The target is 3-deoxy-D-manno-octulosonate 8-phosphate phosphatase from Bacillales.

Target sequence: MTRNEIKLVCTDIDGTLTDGRIYIGSDGEVMKSFDVKDGLGMAMAREKGIIFAIITGRESEIVKVRAKELGIEEIHQAVHKKIDVIHDLMVKYSLEKENVAYLGDDVNDLEPIQYVGMGVAVGDAHSEVIEHADVVLHSPGGRGAMREFLDNYVLKGV

Starting nanobody, numbered sequentially along the chain: EVQLVESGGGLVKPGGSLRLSCAASGRSISSYVMAWFRQAPGKEREFVSAIFRDGETDYADSVKGRFTISRDNAKNSLYLQMNSLRAEDTAVYYCAAFSFGGSDENRGPTFYWGQGTLVTVSS

Computed backbone of the complex, before any changes:
């Protein structure tokens, strides 16, 4: 039994799985851009039993479409306190914080990043997030950051 | 649905080259992300390379610059050109097709696997 095995990967959307740009039309948000390599990485990790959770402060139907495409059932949108969602997920899956990674990019990710066993900053994250993360990636949000994380910390060495 | 059969494995000396093929049947490979994985003795299966539906490619760091993935939709086949082979490239190589979760059958994302072909890099 591995004490430090990551079993749950939590991620923000805007600025983490995307580059942070939001495309708005007259009826609201019209598109988000996701990296296909991130998608394949998440699929490979899911095949190995990794649970993914999306935790975002915004609400978007686009996120639901992407999550369905990737088989992600833990979709938490319009979240005020991200740490509460993380605690709930840990109870649901009987996990310790050492089993949890959290990827983020901005100051509203700081509390989760400092709490989980592996707090991860994307390459273009806010300086405060980078300062307090356990792992700082080279790849920016929306340009392979999730794939880089998975390849080096989840899929490697087992 | 899709069936995948690899070929082209064999014994090769370090520094040599080998070309793997993967013949697909049942469905067009143009509908999938096509990929190569490998599994060395005593190790877990690891990612080698992928080619996405739009033609973009992806490689594991350990093979970048040495391996080239390609596909021929007309022949429904996937290829892996392996150059500058090293002992650590010794493994069973698997062809894979990945389907994202679809609306039609409400099925989650799925990998389809071939049976594998053995590549041995040895003096």

Nothing here has been tested at the bench; all structures and effects on binding are computed predictions.

## Variant 1: F100Y/F111V

Introduced into the binder's CDR3, F100Y/F111V is a predicted setback for binding. Originally, F100 rests against target G39, E69 and L70, while F111 covers target L40, A43, M44 and E47. The variant cannot be placed reliably on the target. Either the added hydroxyl or the lost ring could disturb this largely nonpolar packing. The starting design remains the parent sequence.

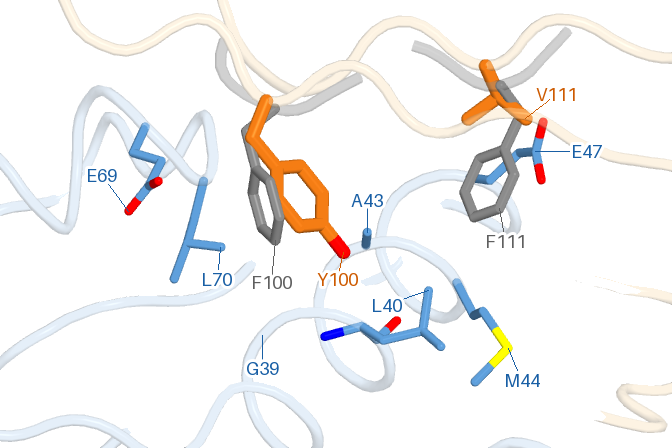
F100Y/F111V with target G39, L40, A43, M44, E47, E69 and L70; old side chains are gray, new ones orange and target residues blue. In every panel, a dashed line is a polar contact in that particular model; the description keeps to bonds found in a majority of the models.

## Variant 2: F52D

Variant F52D, in CDR2, is predicted to lower affinity. The phenylalanine lies against target V36, K37 and L40, whereas aspartate only grazes V36. Despite the nearby lysine, a small charged group seems a poor replacement for a ring covering hydrocarbon surface.

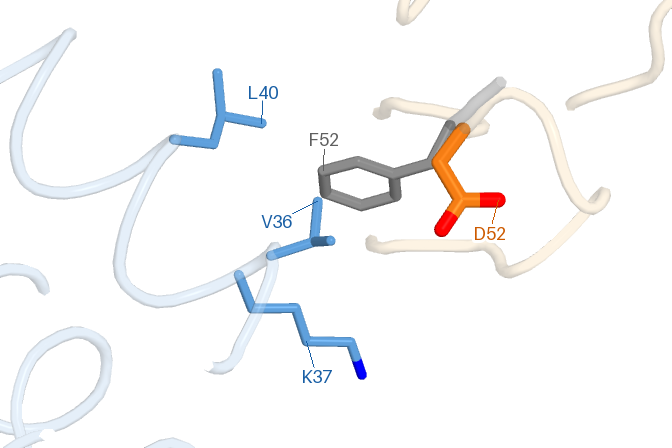
F52D beside target V36, K37 and L40.

## Variant 3: R53Q

Set against the parent sequence, R53Q outperforms it in predicted binding. Neither arginine nor glutamine at this CDR2 position keeps a steady contact with the target. The substitution removes a positive charge, but the contacts do not explain the gain. R53Q joins the parent sequence.

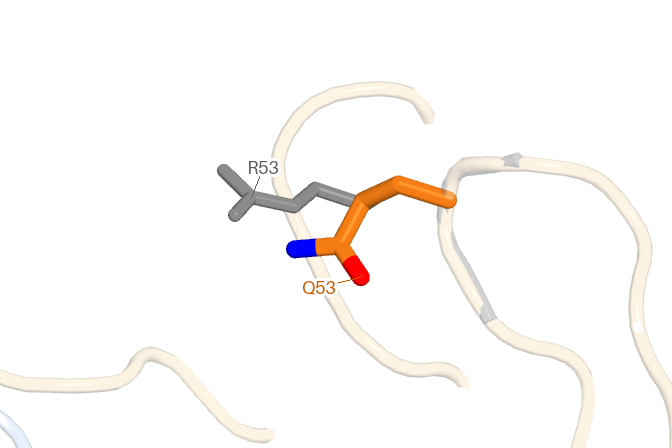
R53Q, with no target residue close enough to draw.

## Variant 4: F100V/S103G

When F100V/S103G is modeled, the complex is destabilized. In CDR3, F100 meets target G39 and L70, while valine meets E69 instead. Glycine gives up the faint contact of S103 with target V65 and K68. Losing the ring is a plausible cause, though the two effects are not separated.

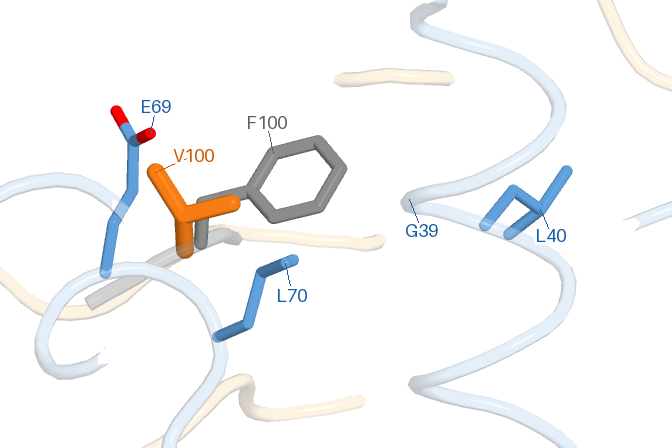
F100V among target G39, L40, E69 and L70.

## Variant 5: D58P

With D58P present, the binder's hold is expected to loosen greatly. D58, in CDR2, leans on target K37 and forms a salt bridge with target R147. Proline removes the charge and restricts the backbone, either of which could explain why no dependable binding arrangement emerges.

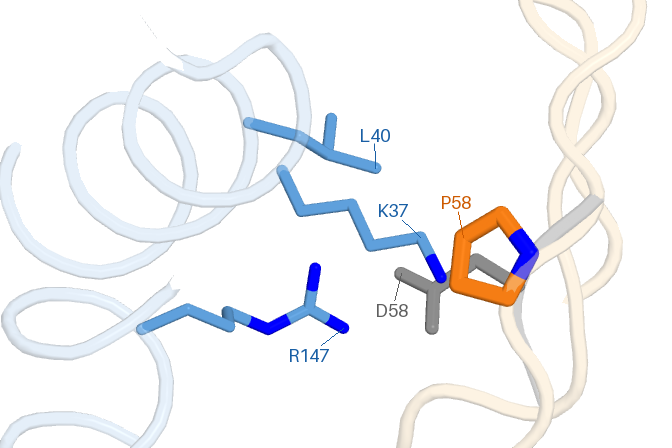
D58P laid onto the parent's pose, with target K37, L40 and R147.

## Variant 6: G102W

Placed in CDR3, G102W is a setback for modeled binding. Glycine only brushes target K68. Tryptophan settles against target V65 and E69, but binder P109 loses its contact with target G71. Added contact need not help: the bulky ring may cost the loop its preferred shape.

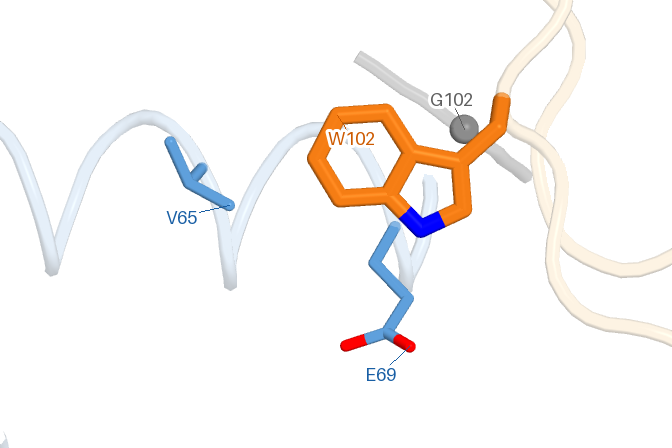
G102W beside target V65 and E69.

## Variant 7: G101Q/S103D

Variant G101Q/S103D is computed to be affinity-lowering. The backbone of G101 hydrogen-bonds to that of target E69, and S103 lightly touches target V65 and K68. Neither new CDR3 residue maintains a target contact. The lost hydrogen bond is the likelier cause, although this pair alone cannot show it.

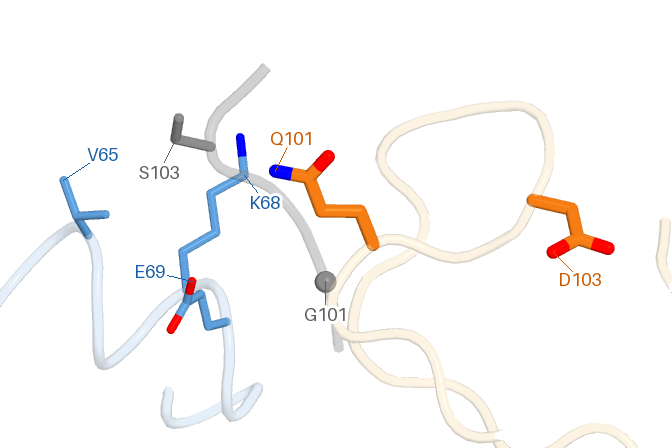
G101Q/S103D with target V65, K68 and E69.

## Variant 8: A50V

Compared with the parent sequence, A50V falls far behind in predicted binding. This CDR2 alanine just reaches target L40, and with valine the model finds no convincing placement for the binder. A lightly contacting residue can still matter, perhaps because only a small side chain fits there.

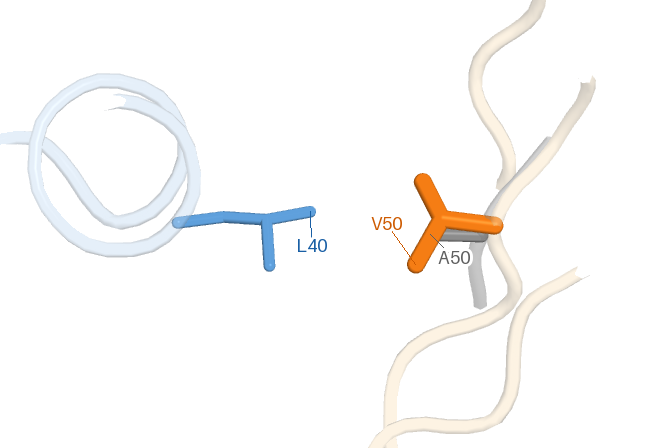
A50V next to target L40.

## Variant 9: S103D

When S103D is modeled alone, the stability of the complex is essentially unaffected. The serine's glancing contacts with target V65 and K68 disappear, so they seem dispensable. This also points to G101Q as the damaging half of variant 7. The parent sequence keeps serine.

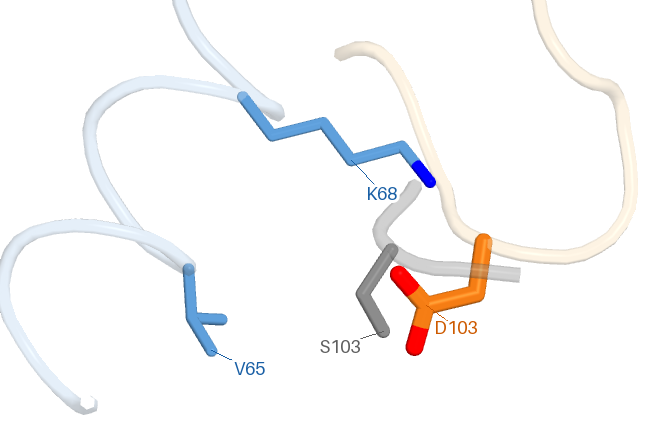
S103D near target V65 and K68.

## Variant 10: G101N

Provided G101N is present, the binder's grip is predicted to loosen. The backbone hydrogen bond to target E69 gives way to a marginal touch. Both asparagine and glutamine lose this bond, suggesting that it needs the close approach or backbone angles that glycine allows.

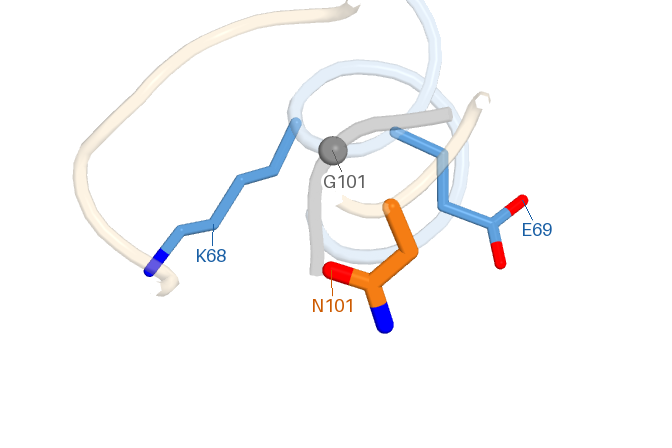
G101N beside target K68 and E69.

## Variant 11: E56I/R107P

Introduced together, E56I/R107P is a predicted improvement for binding. In CDR2, E56 lies against target K37 and forms a salt bridge with it, whereas isoleucine only skims target V36 and K37. In CDR3, R107 has no lasting contact, and proline just reaches target K68.

Exposed salt bridges often contribute little because water competes for both charges, and proline may stiffen the loop usefully. Neither substitution can be credited alone, and both enter the parent sequence.

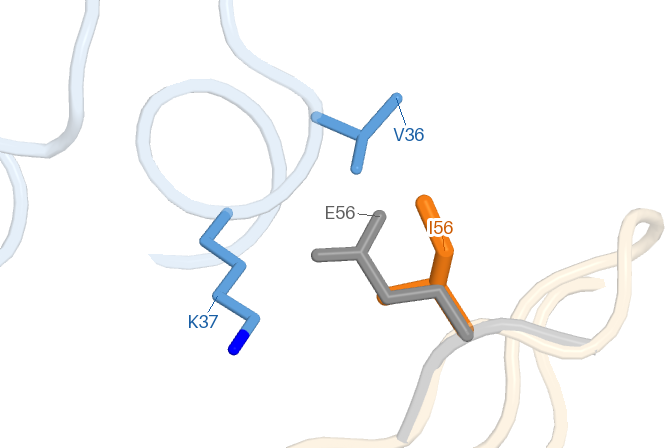
E56I beside target V36 and K37.

## Variant 12: T57Y

Variant T57Y is predicted to roughly preserve affinity. With either side chain, this CDR2 residue hydrogen-bonds to target K37 through its backbone, which probably explains the tolerance. The parent sequence retains threonine.

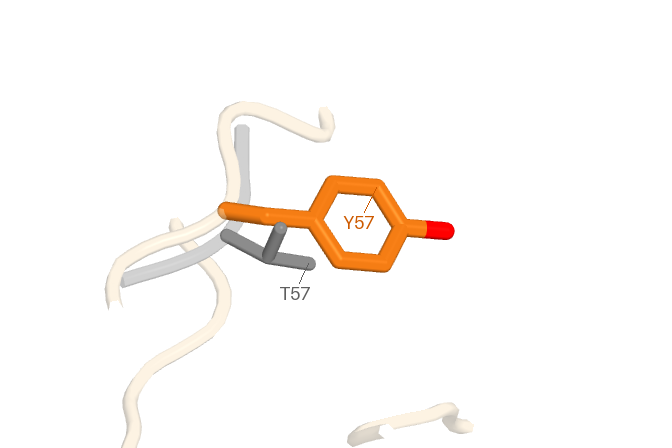
T57Y, shown without target residues.

## Variant 13: F52I/F111H

Against the parent sequence, F52I/F111H underperforms by a wide margin in the prediction. F52 normally covers target V36, K37 and L40, and F111 spans target L40, A43, M44 and E47. With a smaller isoleucine and a more polar histidine, the binder has no reliable docked position. Weakening two nonpolar contacts at once may be responsible, but their shares are unknown.

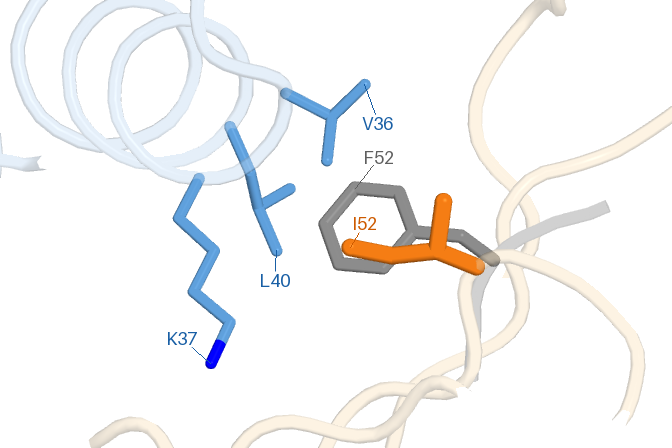
F52I laid onto the parent's pose, with target V36, K37 and L40.

## Variant 14: F98I

When F98I is modeled in CDR3, the complex is stabilized. F98 presses on target L40 and A43, while isoleucine only grazes L40. Its neighbors adjust: binder F100 and P109 both gain contact with target A43, although P109 leaves target G71 and binder F111 leaves target L40. The smaller side chain may let the loop seat better around A43. F98I is carried into the parent sequence.

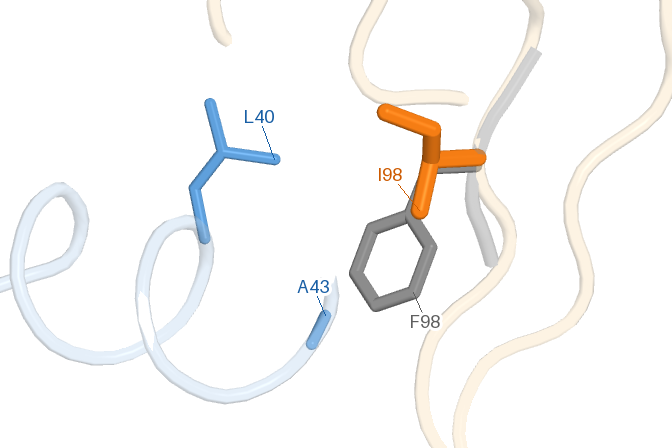
F98I next to target L40 and A43.

## Variant 15: A50W/P109Y

With A50W/P109Y in place, the binder's hold is expected to weaken sharply, and it docks differently. Where A50 brushes target L40, tryptophan reaches target M44, K48 and L155, hydrogen-bonding to the L155 backbone. In CDR3, P109 sits on target A43 and L70, while tyrosine meets G39, L40 and A43. These new contacts probably reflect displacement by one or both bulky rings.

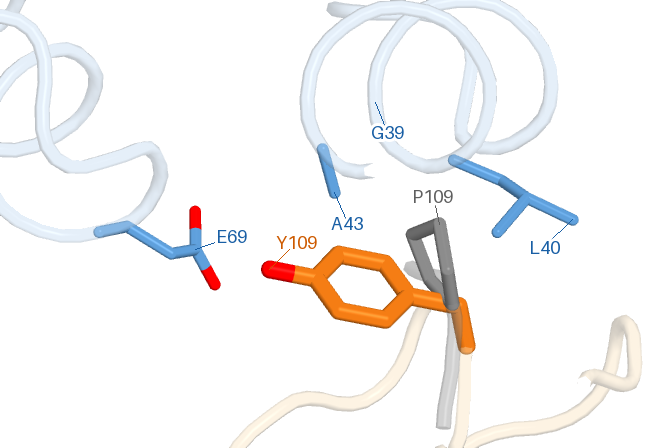
P109Y with target G39, L40, A43 and E69, the old binder laid onto the new pose.

## Variant 16: P109N

Introduced alone, P109N is a large setback for predicted binding. Asparagine keeps the contact with target A43 but loses L70. Proline's compact, nonpolar ring likely suits that leucine while also holding CDR3 in shape, and a flexible polar residue offers neither benefit.

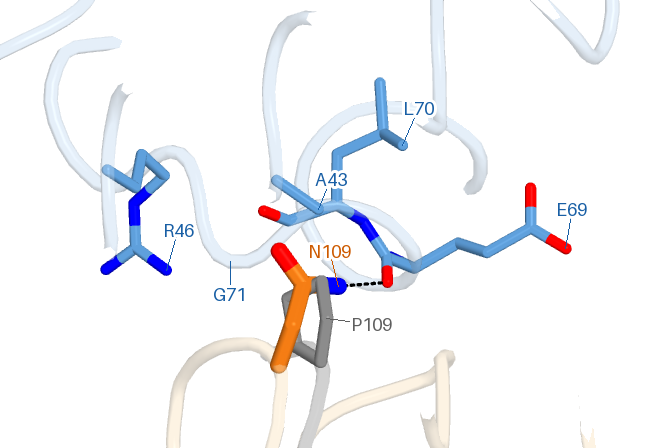
P109N among target A43, R46, E69, L70 and G71.

## What the predictions favor

The best design is variant 14, which carries R53Q/E56I/F98I/R107P. It has a confidently modeled interface and is predicted to bind far better than the starting nanobody.

Final sequence: EVQLVESGGGLVKPGGSLRLSCAASGRSISSYVMAWFRQAPGKEREFVSAIFQDGITDYADSVKGRFTISRDNAKNSLYLQMNSLRAEDTAVYYCAAISFGGSDENPGPTFYWGQGTLVTVSS

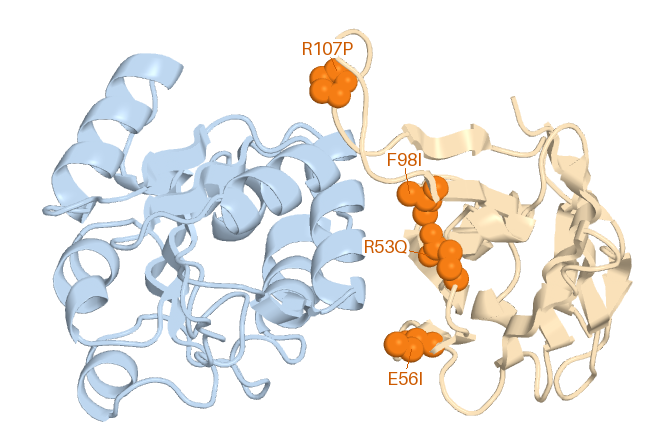
The whole complex, with the target pale blue, the binder pale orange and the side chains of R53Q/E56I/F98I/R107P as orange spheres.

The predictions favor a binder that covers the target's helical, largely nonpolar patch of V36, G39, L40, A43, M44 and L70. Binder F52, F100 and F111 supply much of that cover, together with P109. Every variant replacing one of these phenylalanines fares worse, although only F52 is changed alone. Framework F37 and F47 add contact with target M44, but are never varied.

Polar contacts complete the interface. Binder D58 pairs with target R147, and the untested framework E44 with target K48. Backbone hydrogen bonds link binder T57 to target K37 and binder G101 to target E69; the first position accepts tyrosine, while the second favors glycine.

Elsewhere in the binder, the models prefer alanine at 50, glutamine at 53, isoleucine over phenylalanine at 98, and I56 with P107 as a pair. They argue against bulk at 50 or 102, aspartate at 52, proline in place of the acid at 58, and replacing G101 or P109.